Nanobody side chains at the surface of a UPF0033 domain

The target is a UPF0033 domain-containing protein from Actinomycetes, and the sequence here may be just one domain of it. The site is a mostly helical surface with an adjoining loop, mixing hydrophobic and charged side chains.

Target sequence: MGGRRAVTTVDARGLRCPAPVIRLARAAADAPPGTELTVLATDPAAVHDVPAWARMRGHEMVSATEQDGVHSLTVRTHA

The binder is a 116-residue nanobody (VHH), and it starts as: QVQLQESGGGLVQAGGSLRLSCAASGNISSFSIGGWYRQAPGKEREFVAGIFRSFTDYADSVKGRFTISRDNAKNTVYLQMNSLKPEDTAVYYCAADSKSRPYLYWGQGTQVTVSS

Numbering runs sequentially along each chain, with no antibody scheme. All structures and binding effects here, however plausible, are computed rather than measured.

In the starting model, the binder's CDR2 lies across the site. Its Phe52 touches target Val21, Asp49 and Ala52, and its Phe55 covers target Val21, Ile22, Ala25 and Trp53. Binder Arg53, Asp57 and Asp97 form salt bridges with target Asp49, Arg57 and Arg55, respectively. Binder Tyr37, Phe47 and Leu104 meet the target around its Arg55 to Gly58 stretch.

Every swap is in the binder, and each variant is built on and compared with the working design, meaning the best one so far.

1. The Tyr103 to Arg variant is predicted to gain affinity for the target. This CDR3 position only grazes target Arg55, with either side chain. Elsewhere, framework Tyr37 picks up contact with target Met56 and loses a hydrogen bond to the backbone of target Gly58. These small shifts don't really explain the gain. Arg103 goes into the working design.

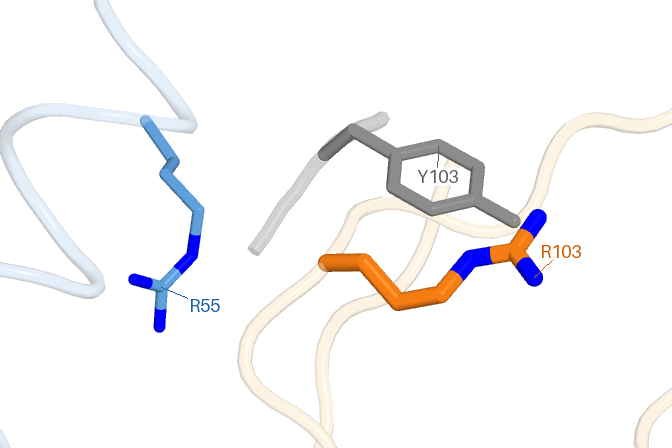
Tyr103 to Arg beside target Arg55, with the old side chain gray, the new one orange and the target blue, as in all the close-ups. Each close-up shows one of several predicted models, with close polar atoms joined by dashes; the description keeps to bonds found in a majority of the models.

2. The Phe55 to Lys swap seems to hurt predicted binding badly, and it is not kept. The phenylalanine lies against target Val21, Ile22 and Ala25, whereas the lysine variant cannot be placed reliably on the target. The likely problem is that a charged group must shed water to sit on this hydrophobic patch and gets nothing in return.

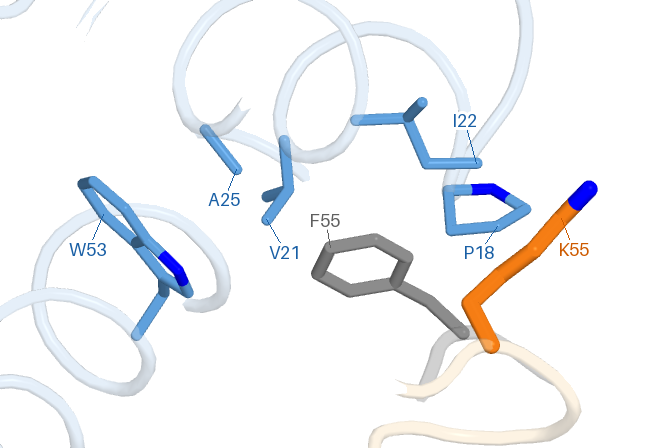
Phe55 to Lys, laid onto the earlier design's pose, with target Pro18, Val21, Ile22, Ala25 and Trp53.

3. For Phe52 to Tyr with Asp97 to Val, predicted affinity is essentially unaltered. Tyr52 keeps the contact with target Asp49 and adds target Trp53. In CDR3, Val97 gives up the salt bridge to target Arg55 and instead rests against target Ala52, Arg55 and Met56. Nonpolar contact may make up for the lost charge pair, though the swaps could also offset each other. Neither is carried forward.

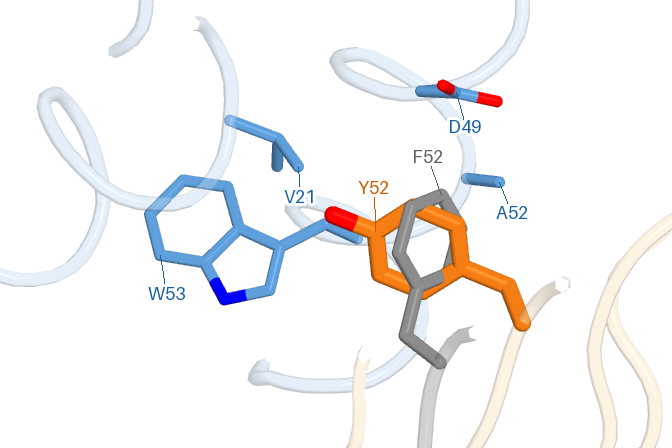
Phe52 to Tyr, with target Val21, Asp49, Ala52 and Trp53.

4. The variant with Phe52 to Met and Asp97 to Ser is expected to keep about the same affinity. The flexible methionine reaches target Val21 and Ala52 as well as Asp49, and Ser97 replaces the salt bridge to target Arg55 with a hydrogen bond. Binder Phe55 trades target Ala25 for Trp53, and binder Tyr37 loses its packing against target Met56. The contacts shuffle without net benefit, so the working design stands.

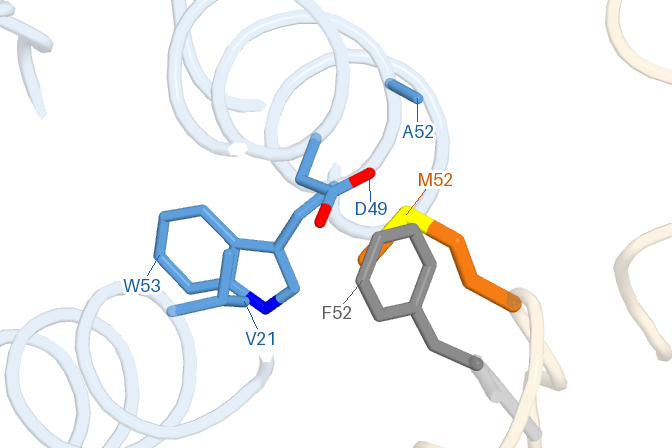
Phe52 to Met, with target Val21, Asp49, Ala52 and Trp53.

5. Phe55 to Tyr seems to do next to nothing to predicted binding. The ring still covers target Ile22 and Ala25 but no longer Val21, and binder Tyr37 again eases off target Met56. Tyrosine presumably preserves enough nonpolar surface, while its hydroxyl finds no partner. Phe55 stays.

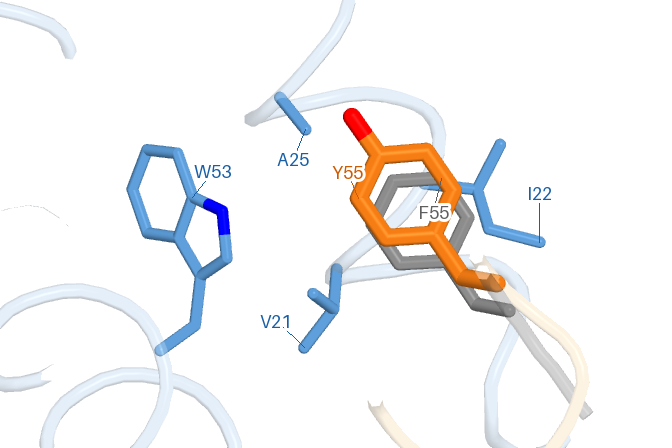
Phe55 to Tyr, with target Val21, Ile22, Ala25 and Trp53.

6. With Phe52 to Leu, predicted affinity is greatly improved. Where the phenylalanine touches target Asp49, the leucine touches both Asp49 and Trp53. Neighbouring binder Arg53 now also nestles against target Asp49, while binder Tyr37 loses its packing with target Met56. Reaching the tryptophan can't be the whole story, since tyrosine does that in variant 3. My inference is that a compact, branched side chain lets CDR2 settle better than a ring or the longer methionine does. Leu52 joins the working design.

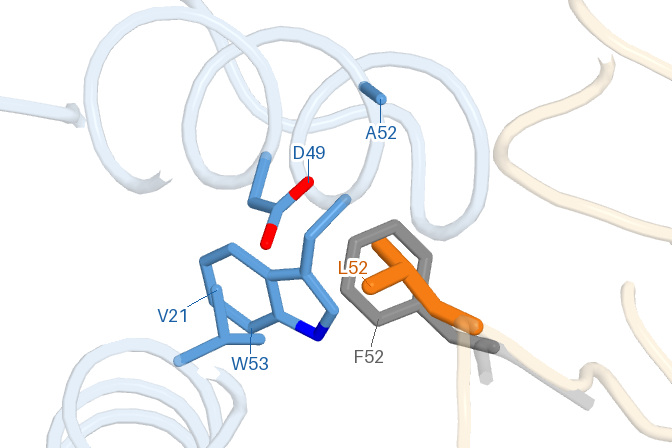
Phe52 to Leu, with target Val21, Asp49, Ala52 and Trp53.

7. The variant with Ile33 to Met and Phe55 to Arg is predicted to lose a great deal of affinity. Ile33, in CDR1, has no consistent target contact beforehand, while Phe55 covers target Pro18, Val21, Ile22 and Ala25. After the swaps, no dependable bound arrangement emerges. Given the lysine result, the charge at position 55 is the natural suspect, but Met33 may contribute. Both are dropped.

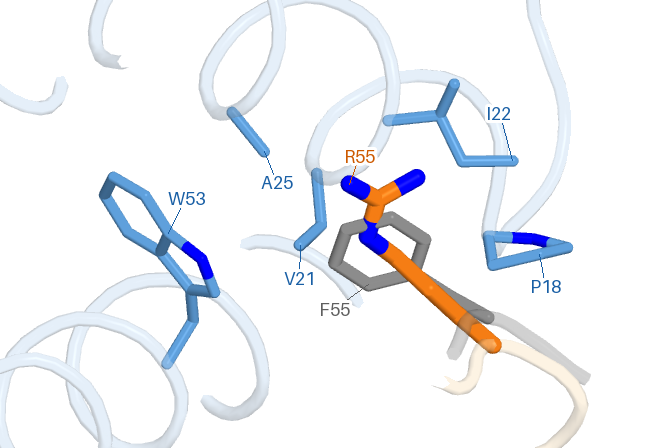
Phe55 to Arg, with target Pro18, Val21, Ile22, Ala25 and Trp53.

8. Ser54 to Arg with Leu104 to Asp seems to hurt, going by the prediction. The serine only brushes target Pro18, whereas Arg54 hydrogen bonds to the backbone of target Cys17, and binder Phe55 adds target Trp53. Meanwhile Asp104 loses the leucine's contact with target Arg55 and forms no steady salt bridge in its place. Putting an acid near an arginine does not guarantee a pair. Either swap could cause the loss, and neither is kept.

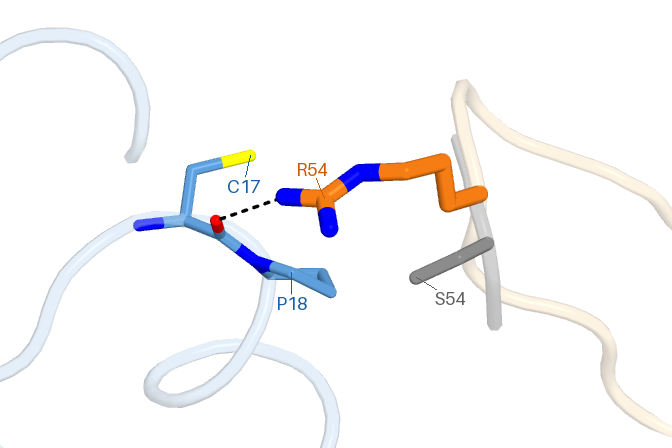
Ser54 to Arg, with target Cys17 and Pro18.

9. For Ile33 to Tyr, predicted affinity is compromised. The isoleucine has no lasting contact here, and the tyrosine reaches target Ala52 and Met56, so the contacts alone would suggest a gain. The ring may crowd the interface or disturb the binder's own loops. Ile33 remains.

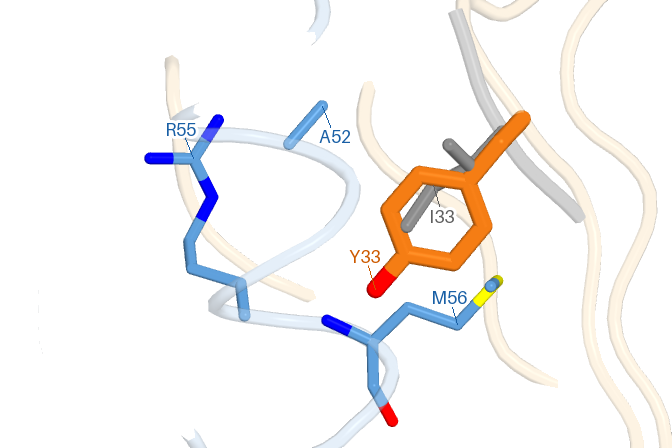
Ile33 to Tyr, with target Ala52, Arg55 and Met56.

10. The Leu52 to Tyr variant is expected to lose much of its affinity, and Leu52 is retained. The tyrosine gives up target Asp49 and Trp53 and only skims target Pro18. Binder Arg53 loses its packing against target Asp49 and binder Phe55 leaves target Pro18, though binder Tyr37 regains target Met56. This squares with variant 3, where tyrosine is compared with phenylalanine: both rings appear to fit less well than leucine.

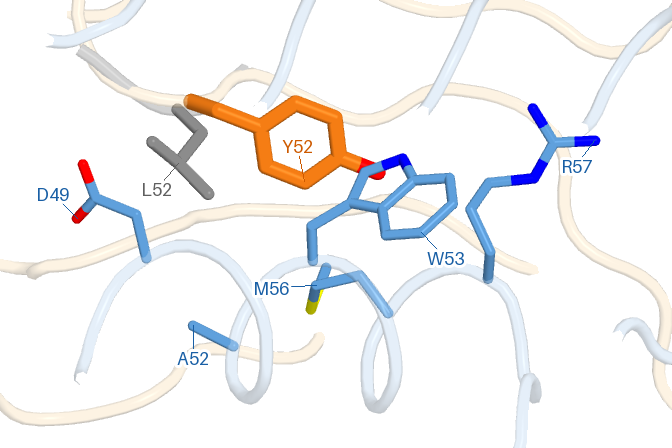
Leu52 to Tyr, with target Asp49, Ala52, Trp53, Met56 and Arg57.

11. Ile33 to Trp with Asp57 to Asn seems very damaging to predicted binding. Beforehand, Ile33 makes no regular contact, while binder Asp57 lies against target Arg57 and forms a salt bridge with it. The variant has no trustworthy docked structure. Extra bulk at 33 and loss of the charge at 57 are both plausible causes, and this pair can't separate them. Both are discarded.

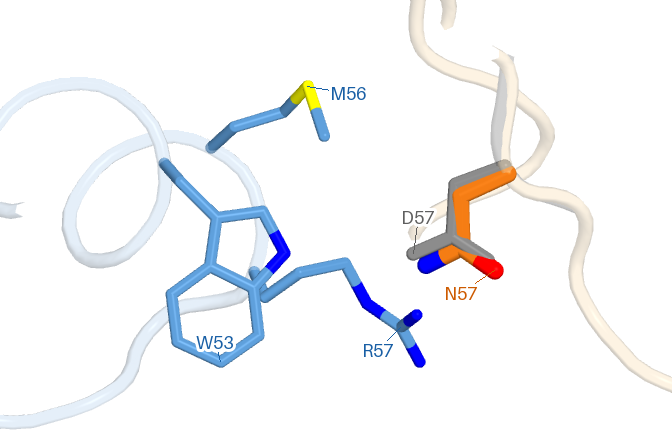
Asp57 to Asn, laid onto the earlier design's pose, with target Trp53, Met56 and Arg57.

12. With Asp97 to Asn, predicted affinity is about unaltered. The salt bridge to target Arg55 becomes a hydrogen bond, and the asparagine also touches target Ala52. Binder Tyr37 gains packing with target Met56 as binder Leu52 loses target Trp53. Together with the valine and serine variants, this suggests the charge at 97 is dispensable. Asp97 stays, since nothing is gained.

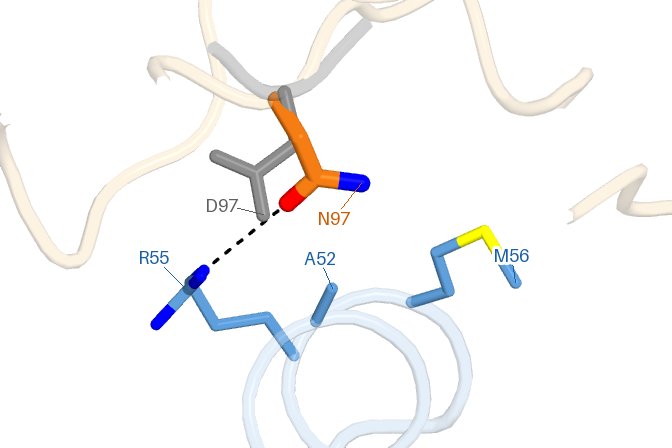
Asp97 to Asn, with target Ala52, Arg55 and Met56.

13. The Pro102 to Ile variant is predicted to hold roughly the same affinity. Both side chains make only glancing contact with target Arg55. Next door, binder Arg101 gains contact with target His48 and a backbone hydrogen bond to target Arg55, with no evident payoff. The proline's rigidity seems unnecessary, but the swap is not adopted.

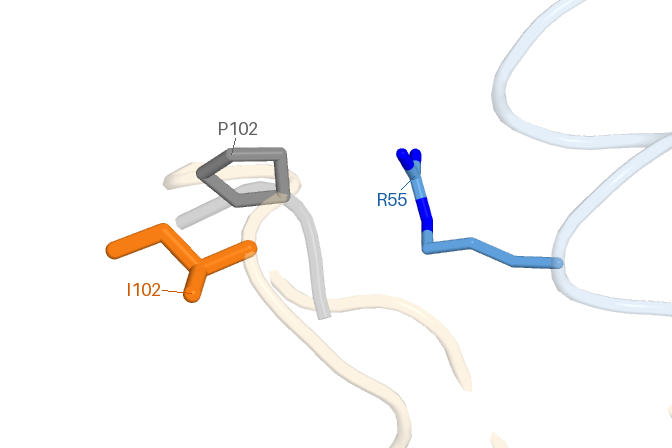
Pro102 to Ile, with target Arg55.

14. Arg53 to Tyr with Asp57 to Gly seems to hurt predicted binding severely. Binder Arg53 touches target Cys17, Pro18 and Asp49 and forms a salt bridge with the last. Tyr53 touches target Pro18, Val21 and Asp49, but offers the acid only a hydrogen bond. Gly57 loses the salt bridge to target Arg57 and hardly reaches that residue or target Met56.

   The whole binder shifts: its Tyr37, Phe47 and Phe55 lose contacts with target Met56, Arg57 and Pro18, respectively. New contacts with target Trp53, Arg57 and His48 don't compensate. Losing both CDR2 salt bridges probably unseats the loop, though their shares are unknown. Neither swap is kept.

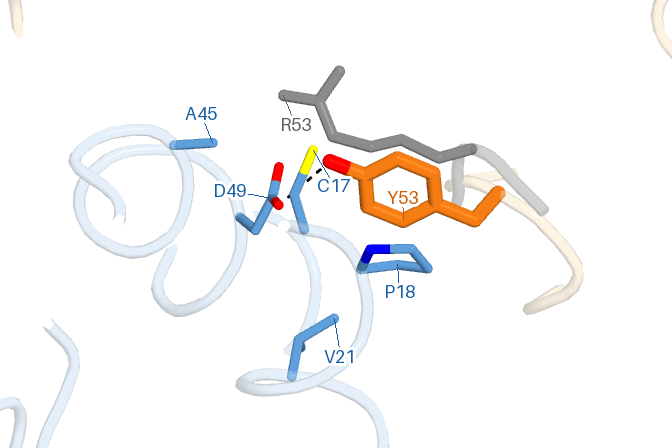
Arg53 to Tyr, with target Cys17, Pro18, Val21, Ala45 and Asp49.

15. For Asp57 to Lys, predicted affinity is badly compromised. The aspartate pairs with target Arg57, and with lysine there the model finds no convincing way to bind. Reversing the charge likely turns attraction into repulsion. This swap isolates position 57 and fits the poor results of the variants containing asparagine or glycine there. Asp57 stays.

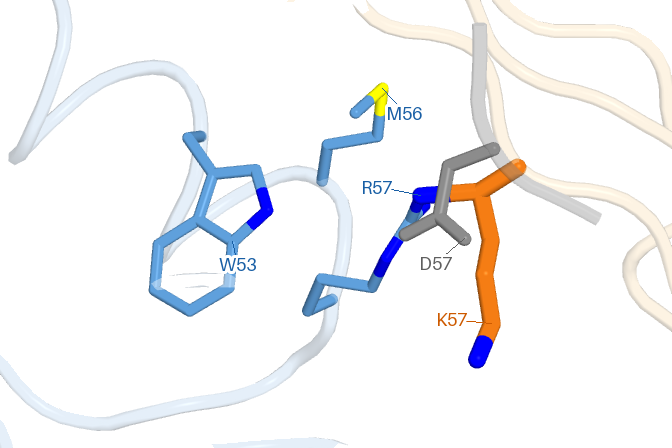
Asp57 to Lys, with target Trp53, Met56 and Arg57.

16. The Phe55 to Leu variant is expected to keep about the affinity of the working design. Leucine still covers target Val21, Ile22 and Ala25 and gives up only Pro18. The patch apparently needs nonpolar surface, aromatic or otherwise. With no gain, Phe55 is retained.

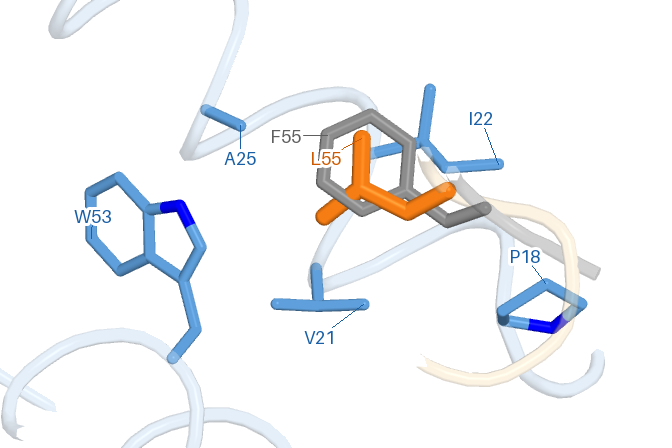
Phe55 to Leu, with target Pro18, Val21, Ile22, Ala25 and Trp53.

17. Lys99 to Arg with Pro102 to Lys seems to help predicted binding. Arg99 rests against target His48, as the lysine does. Lys102 lies along target Arg55, which the proline only grazes, and binder Asp97 adds target Ala52. The gain may come from a closer CDR3 fit, with the lysine's hydrocarbon stretch providing contact despite the like charges. Neither swap can be credited alone, and both enter the working design.

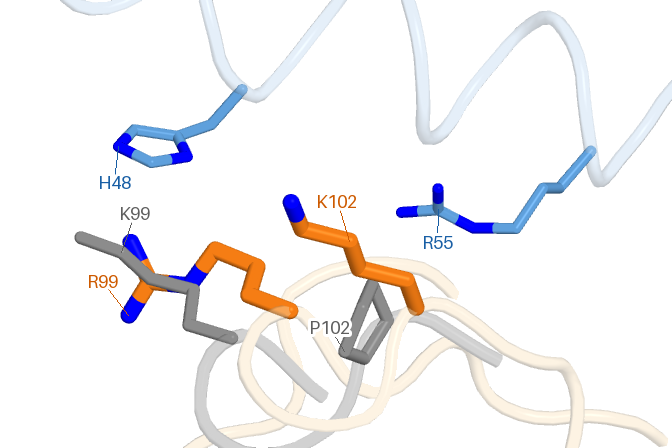
Lys99 to Arg and Pro102 to Lys, with target His48 and Arg55.

18. With Ile28 to Thr and Ile33 to Ala, predicted affinity is more or less unaltered. Position 28 has no steady contact either way. Ile33 touches target Met56 in the current model, and alanine does too. Binder Leu52 gains target Ala52, while binder Phe47 loses target Met56. Position 33 seems to accept shrinking more readily than enlarging. Neither swap is kept.

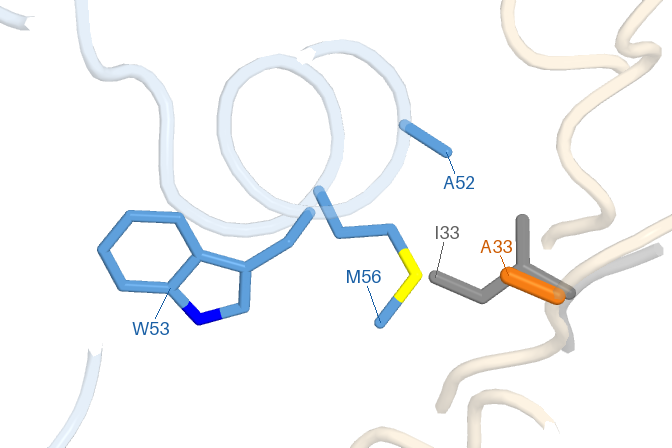
Ile33 to Ala, with target Ala52, Trp53 and Met56.

The best design overall is variant 17, which carries Phe52 to Leu, Lys99 to Arg, Pro102 to Lys and Tyr103 to Arg. It is predicted to bind far better than the start, and its interface is modelled with confidence.

Final sequence: QVQLQESGGGLVQAGGSLRLSCAASGNISSFSIGGWYRQAPGKEREFVAGILRSFTDYADSVKGRFTISRDNAKNTVYLQMNSLKPEDTAVYYCAADSRSRKRLYWGQGTQVTVSS

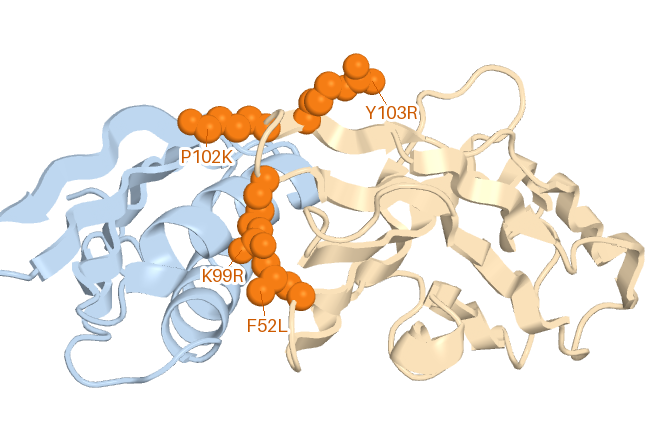
The final complex, with the target pale blue, the binder pale orange and the side chains that differ from the start as orange spheres.

So what does this target want? The predictions favor a closely fitting CDR2. Binder position 52 does best with leucine against target Asp49 and Trp53. Position 55 needs a largely nonpolar side chain over target Val21, Ile22 and Ala25, and Phe, Tyr and Leu all serve. Position 57 favors an acid facing target Arg57. Binder Arg53 looks worth keeping opposite target Asp49, although it is never swapped alone. Framework Tyr37 and Phe47 support the interface at target Met56 and Arg57, but are not varied.

CDR3 is more forgiving in these models. Position 97 accepts neutral side chains. Arg103 is favored for unclear reasons, as is the pair of Arg99 and Lys102 beside target His48 and Arg55.

The predictions argue against positive charge at binder positions 55 and 57, aromatic rings at 52, added bulk at 33, and the combination of Arg54 with Asp104.